Client: What is the target, and where does the antibody sit on it?

Consultant: It is a MarR family DNA-binding transcriptional regulator from Paludibacter, possibly just one domain of the protein. The site spans a long helix, a lysine-bearing loop and neighbouring helix and strand residues. All structures and outcomes here are computed, with no experimental test behind them.

Client: Here is the target sequence: MIQEKDLYRIKGLLSNNLCSNLKSPFNKTASLRKIRISSEQFQVLGFLRKGKPMSQKRLCELTRRDKPSVTRLLDKLEAKSLVKREADVTDKRIKNISITELGIREFEKVSHITDDLIKSAMEDIDSNQLLIFNSVLNNILNNLAVKAN

The starting antibody Fv is: VH: DVQLQESGPSLVKPSQTLSLTCSVTGDSEFGDNYSWIRKFPGNRLEYMGYVLESGDTFYNPSLKSRISITRDTSKNQYYLDLNSVTTEDTATYYCANLLLSYWGQGTLVTVSA VL: DIVLTQSPATLSVTPGNSVSLSCRASQSVDGYLHWYQQKSHESPRLLIKYATYRMSGIPSRFSGSGSGTDFTLSINSVETEDFGMYFCQQSKSEPLTFGGGTKLEIK

Predicted structure:
């Protein structure tokens, strides 16, 4: 039976491992392919690529970041022409964030790098074990999301 | 997966407007952003433009103000209008996703008197 | 507009031999260069994205290389289903442009 402190370490490693273990090999590949967005900017583009324009409040919820942090990310993304902000047609106090054509292409380019890294990381791991791992991870993340709110 | 299919007339007279429909089915991984491309006799491909889910459009300057790309989100349909056609607009027309990874089968449109 | 020049225009090859197709850009496209195959009566099929990234389901005999202005699509041990047109396409700058194509045909 795994002790509670070991489960907490496993959760921390899994959450941080995706981010931190992507950074070193990601930065090496990104330099060769001239990728100029951070992993945080990539996350924001990811939320924007699948749907309609969305509010900054919604982005704060999805990223689990406060408004000043998301504003700084959006400022950098907008300066690179990867997103744009427009007032909502029904409530001009709301800013709607949408991804541009260039933003979609930049997200796709970076996603190929992350896909390669994850495929390499999962090499020779049994598919049944990966299914179990995914189930356990989702359960842990759901438990933590309820507690955090 | 996304499936795309072009529909519209196969013959258009000079000076008329060429109007094509792209019907989209299936799950979109990268959102509802679509493009039109055409292939001339002699195998030259030309990117015509796109419409994004946000409503933003891009039109190739080579088509000037003759082109319009619009959408009807309730029908999952995207439209190409090309005004004032000439015989030089004879081509196979394709709709595709923005990233050009999914293409329709294409529809040959001939412009002749 | 960025002009993509493909060479040769036609490449005749005996199945089993290897070939290389060239695409040269009029200015740097960095790595925003993609390769398509189009067989008769079919729509274009994406083979390689971003110069070197082979798409899922594309045979390993296809590979891409290059950066900046000079790009190559390589086909090791050509098979009979590989004959057709090959196009490069850049996405660095609007409007997106295609090369004039290379026809790969049986010798």

Consultant: We mark heavy-chain residues H: and light-chain residues L:, leaving target residues unprefixed. Numbering runs sequentially along each chain, following no antibody scheme.

Client: What happens in the first round, with H:E29D?

Consultant: It comes out ahead in the prediction and becomes the parent sequence. This CDR-H1 residue hydrogen bonds to Arg49 through its backbone, whether glutamate or aspartate. Meanwhile H:Ser28 gains a backbone hydrogen bond to Lys50, and L:Met55 settles against His112. The shorter side chain may let the loop sit more comfortably.

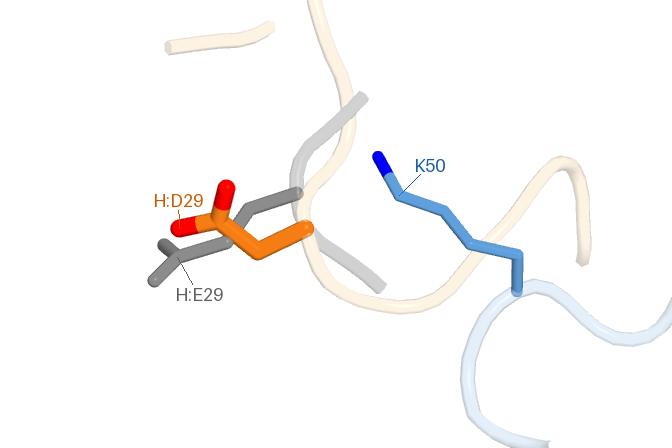
H:E29D near Lys50, with the old side chain gray, the new one orange and target residues blue. Here and below, any dashes link polar atoms that lie close in one sampled model; only those that persist from model to model count as bonds in the text.

Client: And H:L98F, in CDR-H3?

Consultant: Computed binding goes down sharply. H:Leu98 rests against Glu101 and Ile104 on the long helix, whereas the phenylalanine variant has no reliable docking arrangement. The rigid ring is probably too bulky here.

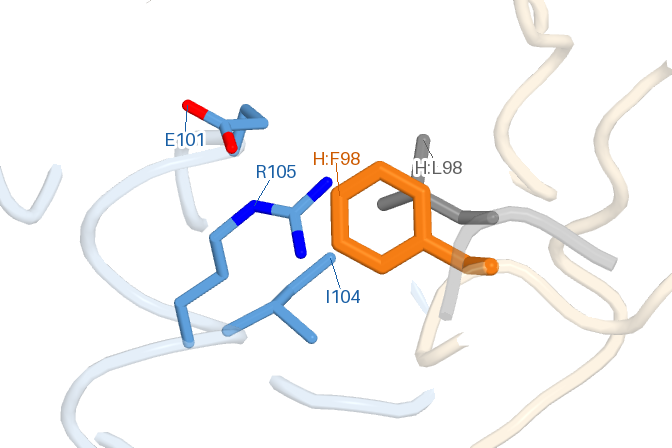
H:L98F with Glu101, Ile104 and Arg105.

Client: What about L:L96I, in CDR-L3?

Consultant: The predicted effect is strongly negative. L:Leu96 only grazes Arg105, yet with isoleucine the complex cannot be modelled with confidence. So faint a contact does not explain this; branching nearer the backbone may disturb the antibody's own packing.

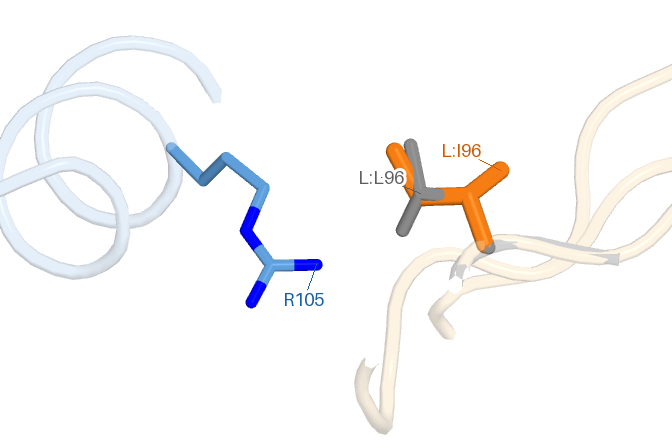
L:L96I overlaid on the earlier design's pose, beside Arg105.

Client: How does H:N33Y fare?

Consultant: It falls far behind in the prediction. H:Asn33, in CDR-H1, just brushes Ile104, and tyrosine leaves the placement of the antibody uncertain. Its long phenolic side chain may overfill the space.

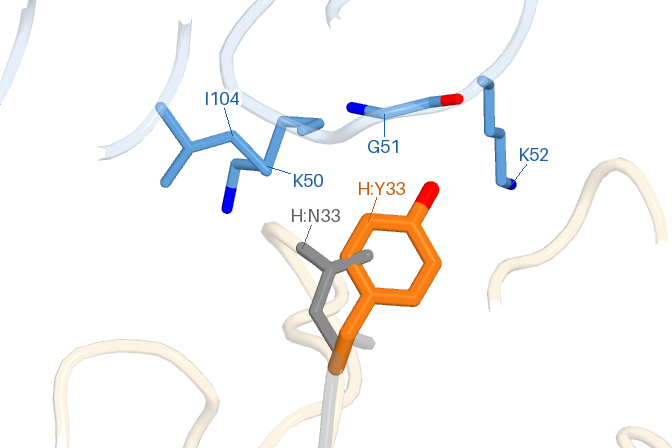
H:N33Y overlaid on the earlier design's pose, with Lys50, Gly51, Lys52 and Ile104.

Client: And the pair H:N33H/L:G31D?

Consultant: Together they are predicted to strengthen binding, and both enter the parent sequence. H:His33, smaller than tyrosine, packs against Ile104. In CDR-L1, where glycine had no lasting contact, L:Asp31 forms salt bridges with Arg33 and Lys109. The backbone of L:Tyr50 also bonds to Arg33, although H:Phe30 leaves Ile104 and L:Ser91 leaves Arg105. Both substitutions make chemical sense, but neither can be credited alone.

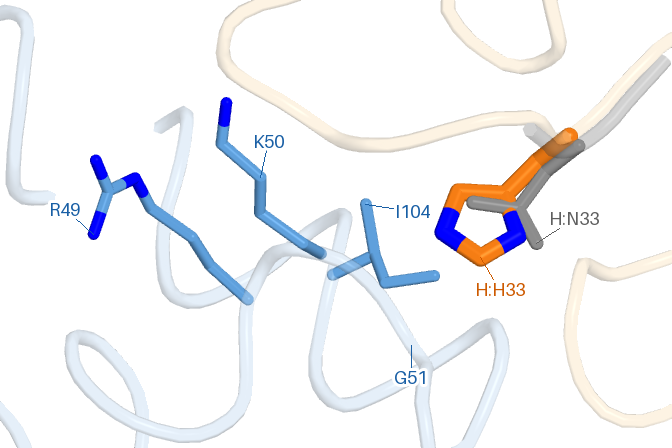
H:N33H with Arg49, Lys50, Gly51 and Ile104.

Client: What does L:D31E do?

Consultant: Computed binding goes down, so aspartate stays. Glutamate packs and pairs with Lys109 but loses Arg33. L:Tyr50 and L:Tyr53 also let go of Arg33, and H:Leu99 of Ile104, which a new hydrogen bond from L:Tyr32 to Lys109 does not offset. With charge unchanged, the shorter acid seems better placed to reach both basic residues.

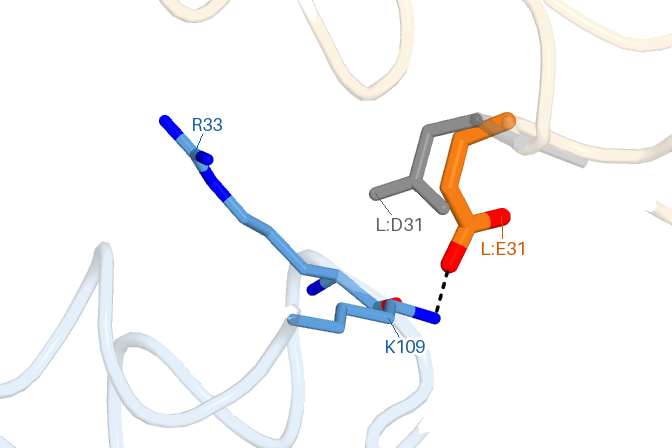
L:D31E with Arg33 and Lys109.

Client: And the same exchange in CDR-H1, H:D32E?

Consultant: The prediction is essentially unchanged, and the parent sequence stands. Either acid only skims Lys50, so length apparently matters little. L:Ser91 regains Arg105 without evident benefit.

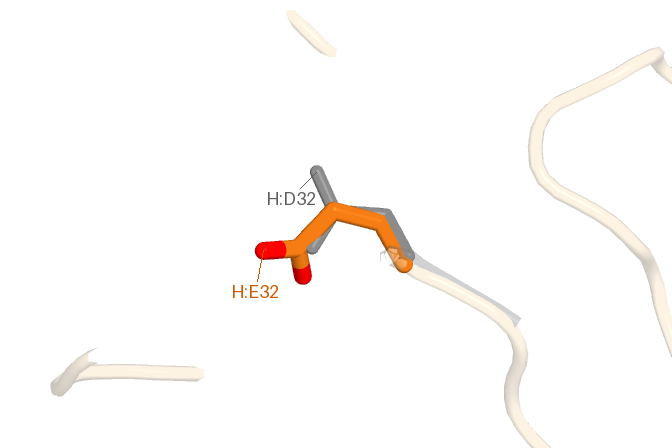
H:D32E, with no target residue near enough to draw.

Client: What comes of H:L98I/L:Y50E?

Consultant: This pair is predicted to weaken binding greatly, leaving no trustworthy pose. In the parent sequence, H:Leu98 covers Glu101 and Ile104. L:Tyr50, in CDR-L2, lies across Glu108, Lys109 and His112, and hydrogen bonds to Arg33, Glu108 and the Arg105 backbone. Glutamate would remove that ring and put like charge beside Glu108, while isoleucine reshapes the CDR-H3 contact. Either or both could be responsible.

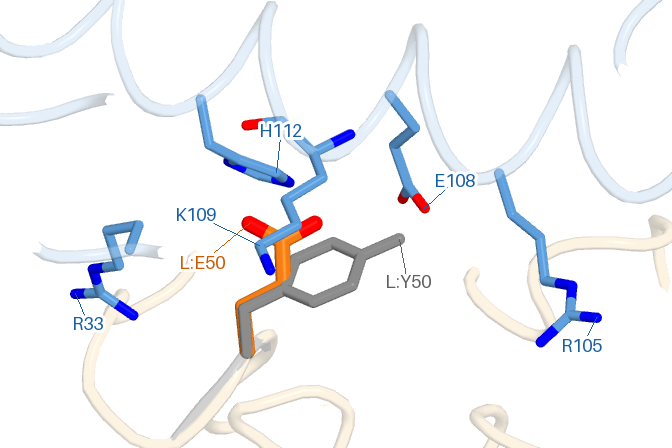
L:Y50E overlaid on the earlier design's pose, with Arg33, Arg105, Glu108, Lys109 and His112.

Client: How about H:S28D?

Consultant: The predicted effect is neutral, so serine remains. Both residues bond to Lys50 through their backbone, which needs no particular side chain. The added charge finds no partner, and L:Ser91 again touches Arg105.

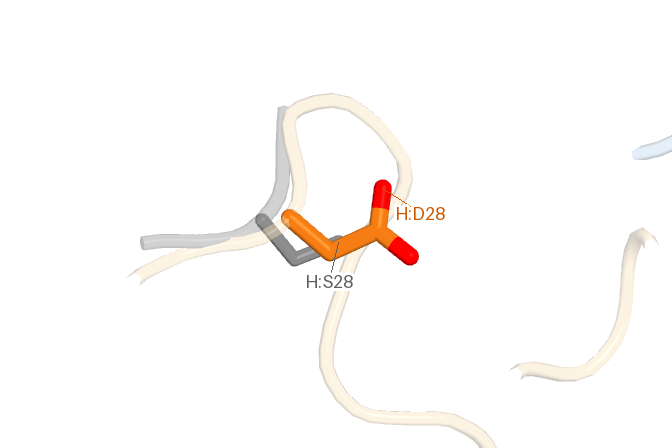
H:S28D, with no target residue within drawing range.

Client: And H:D29P/H:S54Q?

Consultant: Computed binding holds level, and the pair is not adopted. Proline keeps the backbone hydrogen bond to Arg49 but gives up the salt bridge that H:Asp29 makes with it in this parent sequence. In CDR-H2, H:Gln54 bonds to the Ile99 backbone, where serine merely grazed Gly51. A loss and a gain may cancel, or both may be minor.

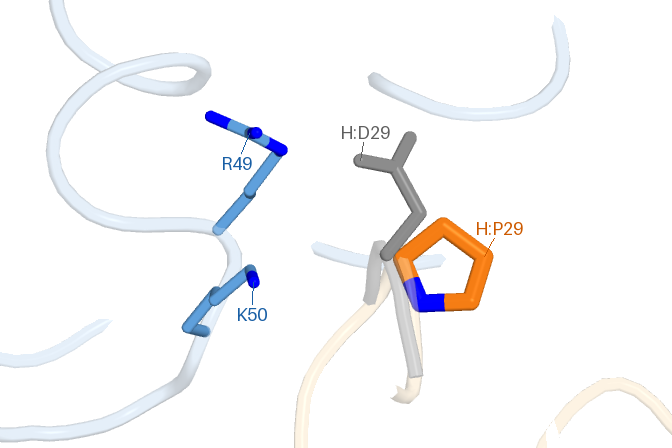
H:D29P with Arg49 and Lys50.

Client: What about H:Y50E, in CDR-H2?

Consultant: It comes out far behind in the prediction, with no dependable binding mode. H:Tyr50 leans on Glu101. Glutamate would remove the aromatic surface and set one carboxylate against another, a plausible reason for the loss.

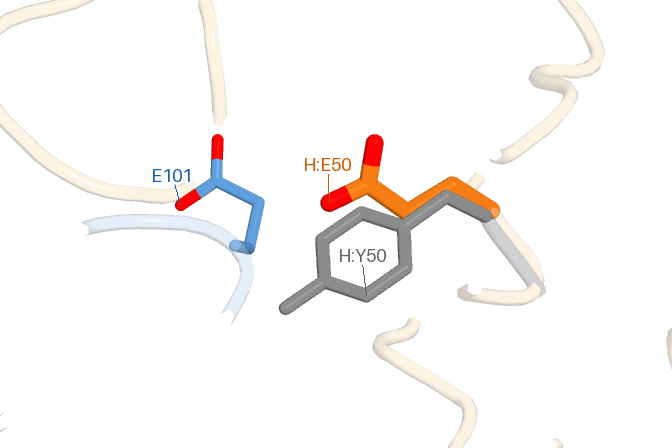
H:Y50E overlaid on the earlier design's pose, beside Glu101.

Client: How does H:G31I/L:Y53N turn out?

Consultant: The predicted effect is large and negative, and the docking becomes uncertain. H:Gly31 lightly touches Arg49 and Lys50, where isoleucine could crowd or strain CDR-H1. L:Tyr53, in CDR-L2, spreads over Arg33, His112, Ile113 and Asp116, a patch asparagine is probably too small to cover. This round cannot separate the two.

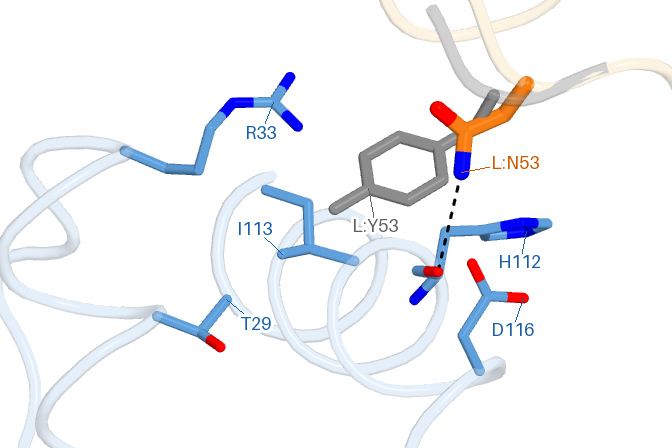
L:Y53N with Thr29, Arg33, His112, Ile113 and Asp116.

Client: And the charge reversal H:D56R?

Consultant: Computed binding barely moves, and aspartate is kept. This CDR-H2 position trades its salt bridge with Lys84 for a like-charge encounter, but arginine also hydrogen bonds to the Ile99 backbone. That bond may compensate, or the salt bridge may contribute little.

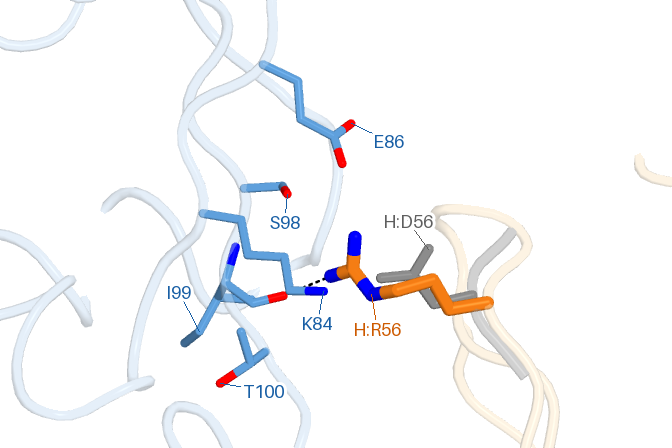
H:D56R with Lys84, Glu86, Ser98, Ile99 and Thr100.

Client: What does H:E53Y bring?

Consultant: It comes out ahead in the prediction and joins the parent sequence. Glutamate and tyrosine both pack against Gly51 and Lys52, but the ring may offer a broader surface to this loop. Elsewhere, L:Asp30 gains a salt bridge with Lys34, and L:Tyr32 loses its hydrogen bond to Glu106. The contacts alone do not settle the cause.

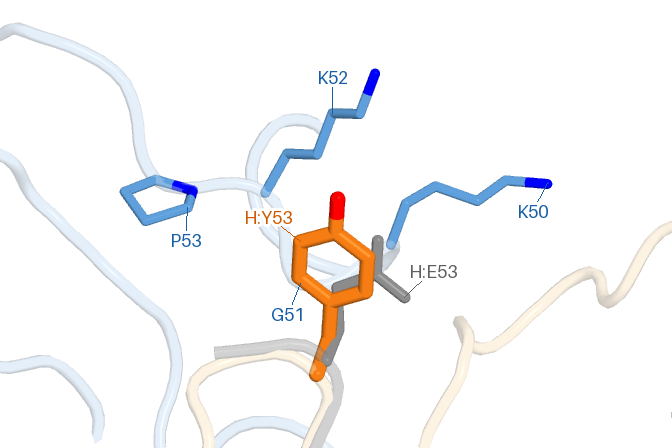
H:E53Y with Lys50, Gly51, Lys52 and Pro53.

Client: And L:Y53F?

Consultant: It draws level in the prediction, so tyrosine stays. Phenylalanine covers the same patch of Arg33, His112, Ile113 and Asp116, suggesting that the ring does the packing and the hydroxyl is dispensable.

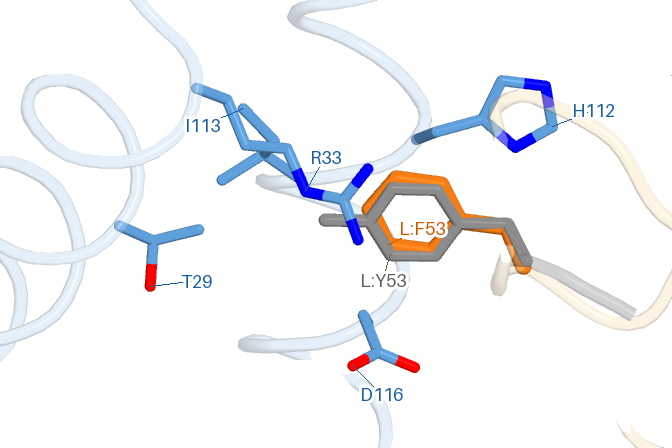
L:Y53F with Thr29, Arg33, His112, Ile113 and Asp116.

Client: Which design is best overall?

Consultant: The one carrying H:E29D/H:N33H/H:E53Y/L:G31D. It is far ahead of the start in predicted binding, although its modelled interface is only moderately confident.

Its sequence is: VH: DVQLQESGPSLVKPSQTLSLTCSVTGDSDFGDHYSWIRKFPGNRLEYMGYVLYSGDTFYNPSLKSRISITRDTSKNQYYLDLNSVTTEDTATYYCANLLLSYWGQGTLVTVSA VL: DIVLTQSPATLSVTPGNSVSLSCRASQSVDDYLHWYQQKSHESPRLLIKYATYRMSGIPSRFSGSGSGTDFTLSINSVETEDFGMYFCQQSKSEPLTFGGGTKLEIK

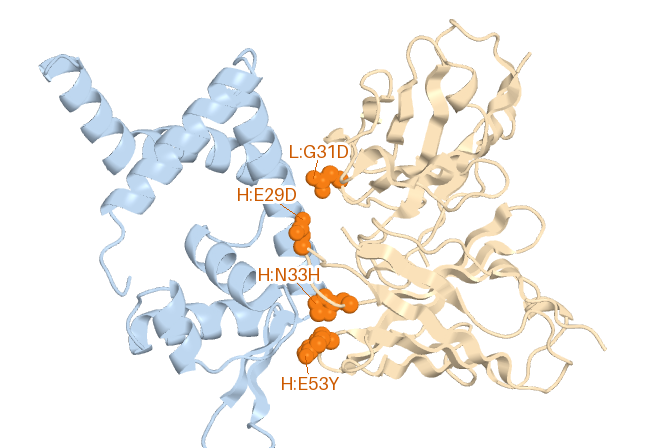
The final complex, with the target pale blue, the binder pale orange and side chains that differ from the start as orange spheres.

Client: So what does this target want from a binder?

Consultant: The predictions favor leucines and aromatic rings along the long helix. H:Leu98 and H:Leu99 cover the stretch from Glu101 to Glu108, H:Tyr50 meets Glu101, and H:His33 meets Ile104. Farther along, L:Tyr50 combines packing with hydrogen bonds, and either tyrosine or phenylalanine serves at L:53.

Beside that helix, they favor a short acid at L:31, between Arg33 and Lys109. Arg49 and Lys50 are held largely by the CDR-H1 backbone, with aspartate preferred over glutamate at H:29, while Gly51 and Lys52 suit tyrosine at H:53. Positions H:28, H:32 and H:56 tolerate the substitutions tried.

The predictions argue against extra bulk from phenylalanine at H:98 or tyrosine at H:33, and against isoleucine at L:96, a longer acid at L:31 or an acid at H:50 facing Glu101. H:L98I/L:Y50E and H:G31I/L:Y53N are also best avoided, though the evidence applies to them only as pairs.